# A helical minibinder against HisP

The starting design is a 75-residue minibinder that lays two helices, joined by a loop, across HisP, the ATP-binding protein of a bacterial histidine transporter.

Target sequence: MTVLENVMEAPIQVLGLSKQQARERAVKYLAKVGIDERQQIKYPVHLSGGQQQRVSIARALAMEPDVLLFDEPTSALDPELVGEVLRIMQKLAEEGKTMVVVDP

Starting design: SKKELIKIIRELGKRLIEETLKRIFEEAKKIGPDRDDEDLEKYEKELKKIKENLKKFFIEELDKTIKRLEKILNQ

This is the structural model for those sequences.
Amino acid sequence: MTVLENVMEAPIQVLGLSKQQARERAVKYLAKVGIDERQQIKYPVHLSGGQQQRVSIARALAMEPDVLLFDEPTSALDPELVGEVLRIMQKLAEEGKTMVVVDP
Amino acid sequence: SKKELIKIIRELGKRLIEETLKRIFEEAKKIGPDRDDEDLEKYEKELKKIKENLKKFFIEELDKTIKRLEKILNQ
Repeated sequence: MTVLENVMEAPIQVLGLSKQQARERAVKYLAKVGIDERQQIKYPVHLSGGQQQRVSIARALAMEPDVLLFDEPTSALDPELVGEVLRIMQKLAEEGKTMVVVDP
Repeated sequence: SKKELIKIIRELGKRLIEETLKRIFEEAKKIGPDRDDEDLEKYEKELKKIKENLKKFFIEELDKTIKRLEKILNQ
């Protein structure tokens, strides 16, 4: 599998993205770590260790949601505020943004 | 109030971004660069710049989410 295909794999298999969505995400993050189109069509073994390190960063980023997670936030909040925060996050999720909701 | 709630969410979001990038870059450091000795300082400088640019990108995405949240709270 090429560099590009390696970055696309988990978004397709784990997140269920279409090939087009996975490619857009993979190209975006590979570009952000300095791996251009010519390098994307290579096999990973042909990259330098530093380039492979950058691909590893892009691969991990491609699995992150568009909006990062609130894992601990409600434990420090006033109980009255927790309910409002959870309701609003649920409403955002319904509007098409993915957020991890902290369980009460 | 609503402003306090937004401020708390924003601060938690920033903390989460920093911890996520820290984890990702620490894992990537386990993959050593092929050592051409003359490239080490340049490589580390470029990687640091990449991390800073990614941090800015995710903070901008957080701010977009915050704006949507403010609209919901004002309904």

Binder I24, F25, L54 and F58 cover a hydrophobic patch that includes target I57, L61 and L68. Binder A28 and Y43 hydrogen-bond to target Q53, while binder R23 and E46 form salt bridges with target E64 and R54. All structures and binding effects here come from computation, not measurement.

Each variant swaps binder residues in the running best, initially the starting design.

## The central patch and its rim

Honestly, the R23A/D34E/F57A mutant looks like a large step backward in predicted binding. Alanine cannot keep R23's salt bridge to target E64, and it removes the F57 ring that lay against target K32. D34E lengthens a loop residue that hydrogen-bonded to the backbone of target G49. The variant has no reliable placement, so its new contacts are unknown.

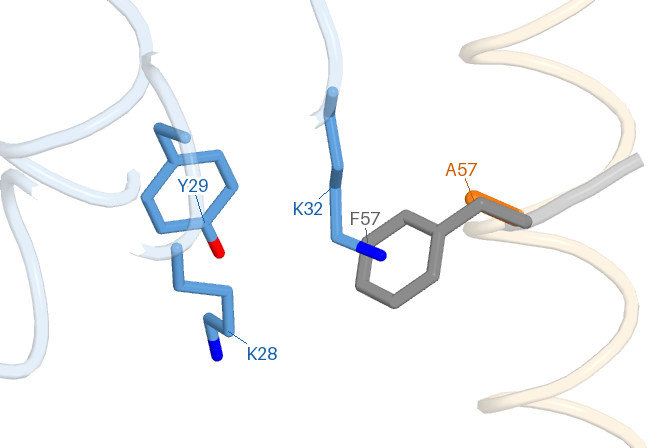
F57A near target K28, Y29 and K32, with the old side chain gray, the new one orange and target residues blue. Dashes in these pictures mark polar contacts in a single prediction; the text counts only contacts that most of the models share.

Following A28M/F57Q/F58L, the complex is predicted to be much less stable, and its geometry is uncertain. A28 sat against target I57, where methionine may not fit. The other swaps remove aromatic rings, F57 from target K32 and F58 from target Y29, L61 and L68. Crowding and lost packing are both plausible causes.

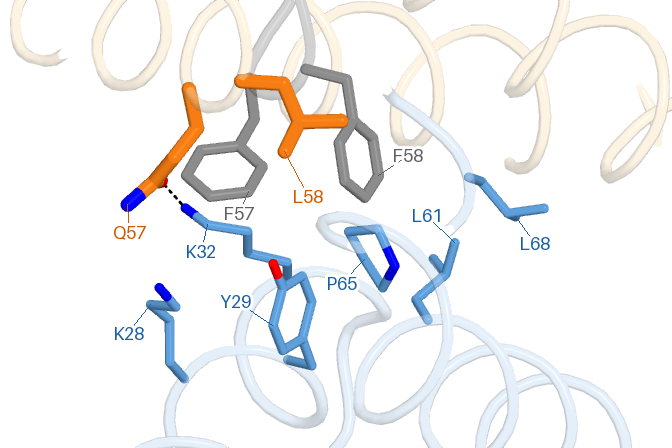
F58L and F57Q among target Y29, K32, L61 and L68.

With E19K/T20R/F58L, the binder is expected to hold the target far more loosely. E19 had no consistent partner, and T20 rested on target E64. Arginine could in principle pair with that glutamate, but no dependable pose supports this. F58L recurs, making the lost ring a suspect without isolating it.

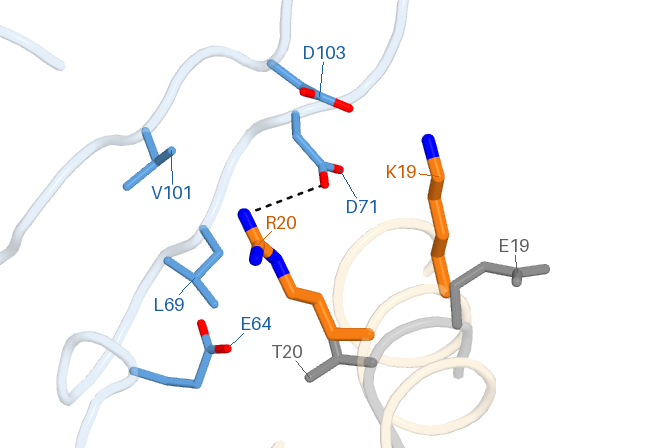
T20R and E19K near target E64, L69, D71 and D103.

The I8L/L21R/Q75G mutant looks like a major setback in the model, with no settled binding mode. I8 met target L77, L21 only grazed target L61, and Q75 had no lasting contact. Arginine at 21 would bring a charge beside the hydrophobic patch, which may be costly even where the original contact was light.

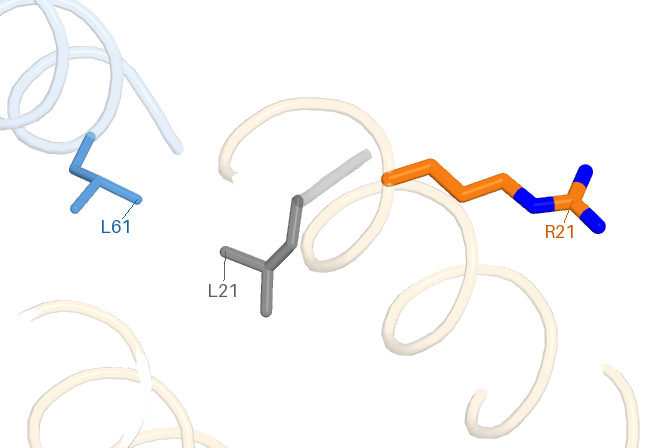
L21R beside target L61, with the variant laid onto the earlier pose.

## The loop and the helix ends

Following D34I/Y43K/E46Q, the computed complex is much less stable. D34 hydrogen-bonded to target G49, Y43 lay against target G50 and bonded to Q53, and E46 paired with target R54. The swaps remove two acids and add a lysine near that arginine. Poorer charge matching is a reasonable inference, though the new contacts are unresolved.

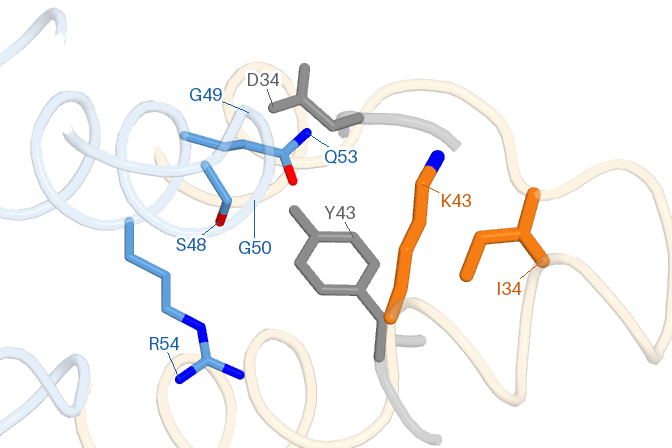
D34I and Y43K overlaid on the earlier pose, near target G49, G50, Q53 and R54.

Once L5Y/A28R/K29R is introduced, predicted binding is far looser and the binder cannot be placed reliably. L5 touched target V85, and K29 brushed target Q53. Position 28 again trades a methyl group for a long side chain, consistent with limited room beside target I57, although the bulkier tyrosine could also contribute.

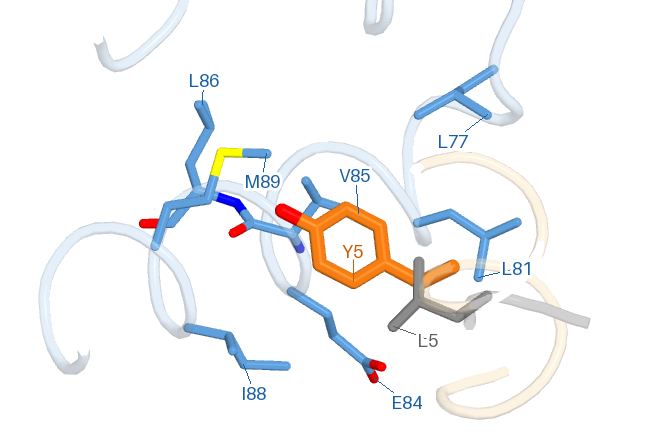
L5Y overlaid on the earlier pose, near target L77, L81, V85 and I88.

Honestly, I8R/L12Q/I17L looks like a step backward in predicted affinity. I8 covered target L77, L12 covered target F70 and P73, and I17 had no steady partner. Charged and polar groups may suit that nonpolar surface less well, but without a trustworthy pose no single swap can be blamed.

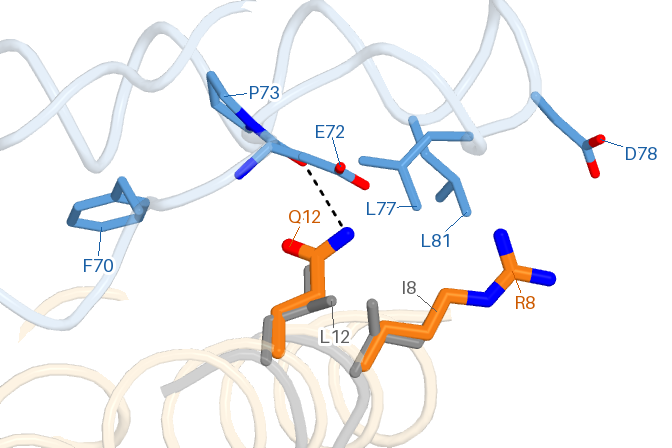
L12Q and I8R near target F70, P73 and L77.

Following L12V/P33D/L73E, the modelled complex is far less stable and poorly defined. Valine shortens the side chain that reached target F70 and P73, while aspartate replaces a loop proline that skimmed target G49. Glutamate puts a charge where binder L73 met target I88, a likely penalty if it has to shed water there.

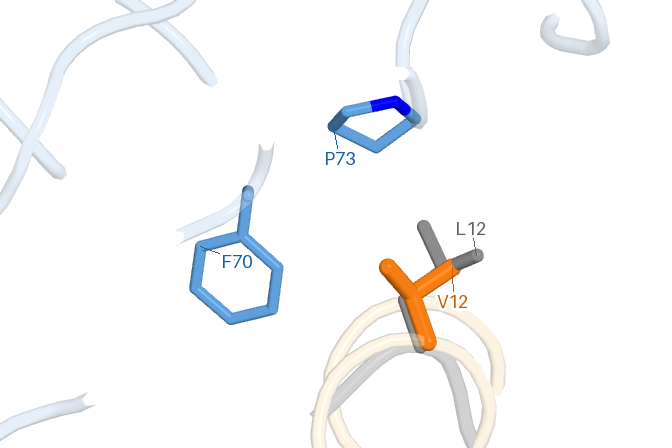
L12V overlaid on the earlier pose, beside target F70 and P73.

With I17M/Y43F/L69F, the binder is predicted to bind much more loosely, and no clear arrangement emerges. The swaps seem conservative, yet Y43F deletes the hydroxyl available for bonding to target Q53, and L69F puts a rigid ring where leucine fitted against target I88. Either could matter, as could methionine at the previously unengaged position 17.

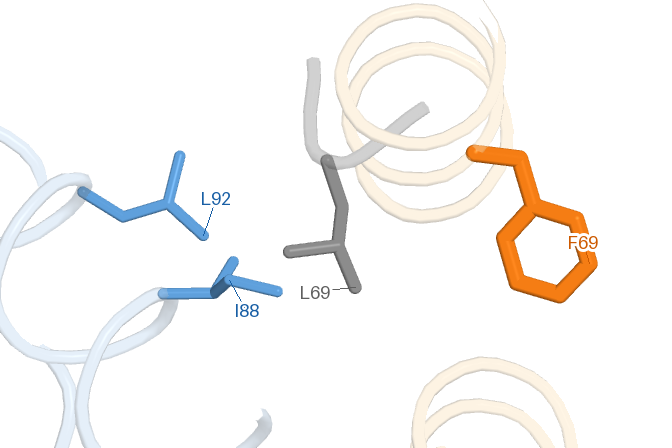
L69F overlaid on the earlier pose, beside target I88 and L92.

The I17A/P33G/D34G mutant looks like a step backward for computed binding. It trims I17 and removes the D34 side chain from beside target S48 and G49. Consecutive glycines probably also loosen the loop, raising the cost of ordering it, although the pose is too uncertain to confirm this.

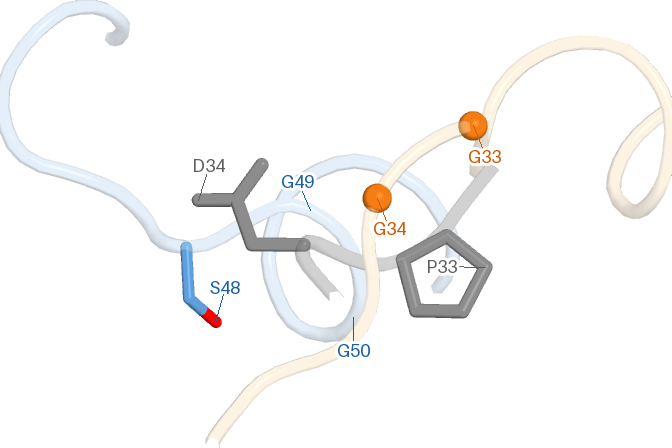
D34G and P33G beside target S48, G49 and G50.

## Along the helix faces

Following L12K/F57L/I72L, the complex is predicted to be about equally stable. The binder shifts, and residue 12 leaves target F70 and P73 for D103 and P104. L57 keeps the contact with target K32, and L72 reaches target I88, where I72 had only brushed target K91 and E95. Binder K2 gains target L81, and binder L5 gains L77 and L81. Gains apparently offset losses, and the swaps are not carried forward.

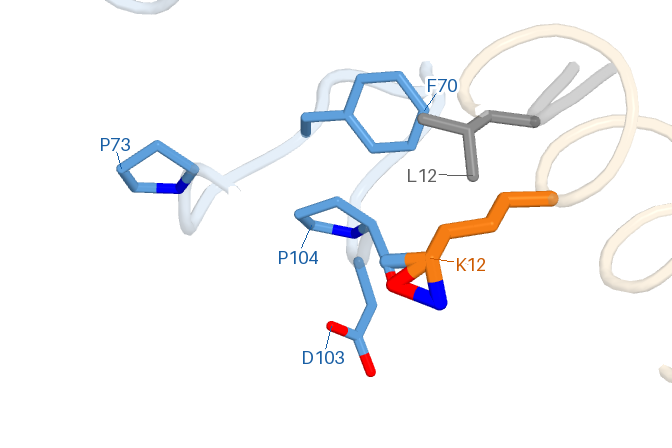
L12K with target F70, P73, D103 and P104.

Once I24M/L47S/L73F is introduced, the binder is expected to bind more loosely, in an uncertain orientation. I24 nestled among target I57, A60 and L61, and flexible methionine may fill that space less well. Serine removes nonpolar bulk that lightly met target Q53 and I57, while phenylalanine enlarges the residue facing target I88.

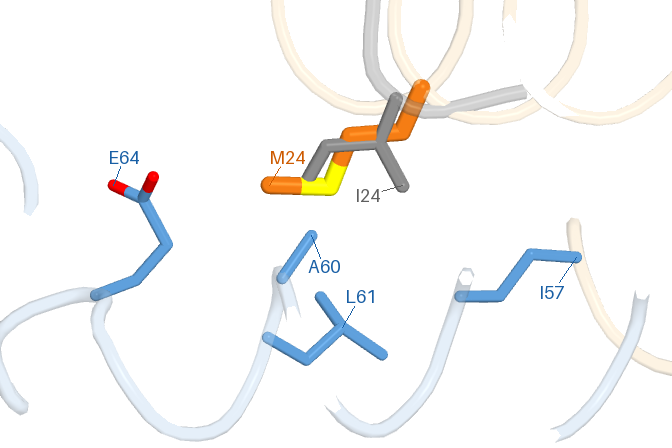
I24M overlaid on the earlier pose, among target I57, A60, L61 and E64.

Honestly, I8F/L54F/R68K looks like a large predicted loss, with no convincing pose. Rings replace I8 at target L77 and L54 between target K32 and L61, possibly overfilling both sites. Lysine keeps R68's charge near target K97, but may not reach far enough to keep the salt bridge with target E95.

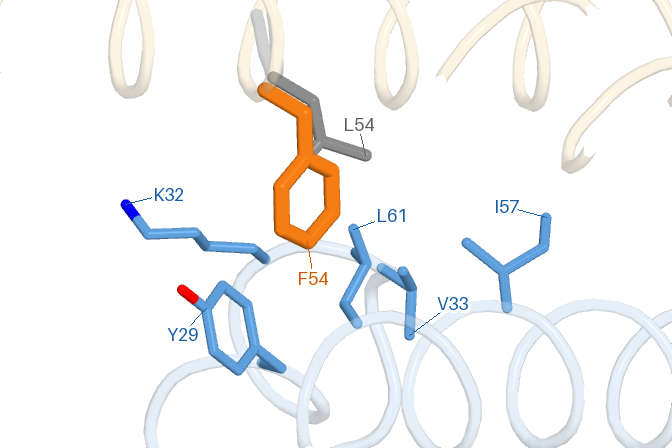
L54F overlaid on the earlier pose, among target Y29, K32, V33 and L61.

Following L16K/G32F/I66L, the complex is predicted to be far more stable. K16 retains leucine's contacts with target L68 and L69, adds F70, and forms a salt bridge with target D71. Lysine seems to suit this spot because its hydrocarbon stem can pack while its tip meets the acid. In the loop, G32 hardly reached target G49, whereas F32 lies against target Q53. Residue 66 has no consistent target contact before or after. K16 and F32 are the likelier contributors, though neither is tested alone. This variant becomes the running best.

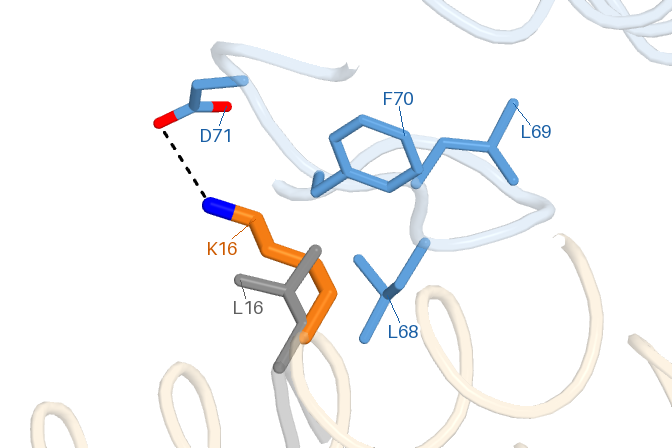
L16K with target L68, L69, F70 and D71.

Once I9L/K42E/T65A is added, the binder is predicted to bind more tightly. Residue 9 keeps target V85 but loses I88, residue 65 keeps target V67 but loses L92, and residue 42 remains without a steady partner. Elsewhere, binder L47 gains contact with target R54. These contacts do not readily explain the gain, though leucine and alanine generally favor helices more than isoleucine and threonine do. All three swaps join the running best.

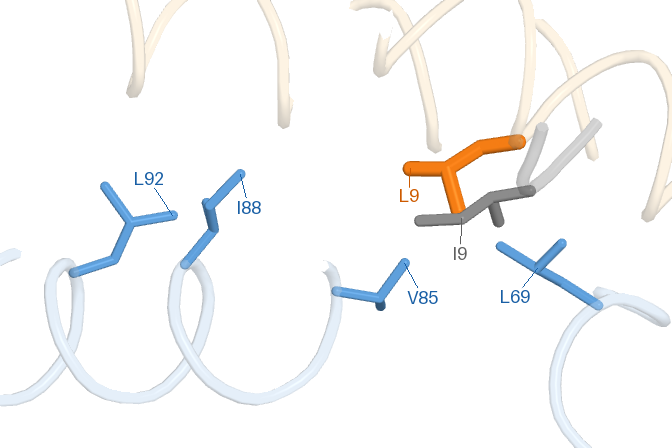
I9L near target L69, V85, I88 and L92.

The I24P/Y43L/F58T mutant looks like a large step backward in modelled binding, and its placement is unreliable. Proline probably distorts the first helix where I24 met target I57, A60 and L61. Leucine lacks Y43's means of hydrogen bonding to target G50 and Q53, and threonine is unlikely to span target Y29, L61 and L68 as F58 did. The running best is unchanged.

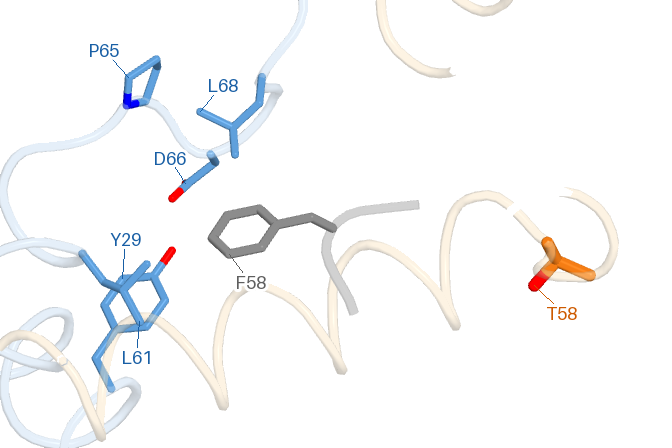
F58T overlaid on the earlier pose, among target Y29, L61, P65 and L68.

## The whole interface

The overall best carries I9L/L16K/G32F/K42E/T65A/I66L. It is predicted to bind far better than the start, with a confidently modelled interface.

Final design: SKKELIKILRELGKRKIEETLKRIFEEAKKIFPDRDDEDLEEYEKELKKIKENLKKFFIEELDKALKRLEKILNQ

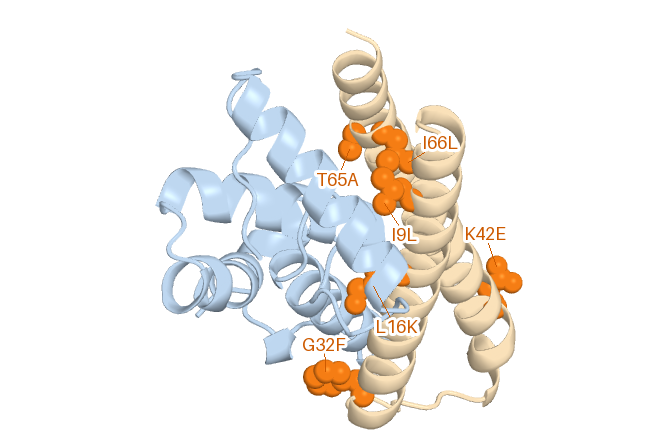
The final complex, with the target pale blue, the binder pale orange and side chains that differ from the start as orange spheres.

The predictions favor a closely fitted hydrophobic center: binder I24 and F25 on target I57, binder L54 on target L61, and an aromatic F58 across target Y29, L61 and L68. Around the loop, they favor a small A28, an aromatic F32 and a hydroxyl-bearing Y43 at target Q53, with binder D34 bonding to target G49. Along the first helix, the favored design pairs long basic side chains, K16 and R23, with target D71 and E64, and sets leucines 5 and 9 against target V85.

The predictions argue against long side chains at binder position 28, smaller ones at 58, proline at 24, loss of the tyrosine hydroxyl at 43, and extra rings at 8, 54 or 69. Positions 12 and 57 tolerate change in at least one combination. Because every swap comes with others, these preferences remain inferences about individual positions.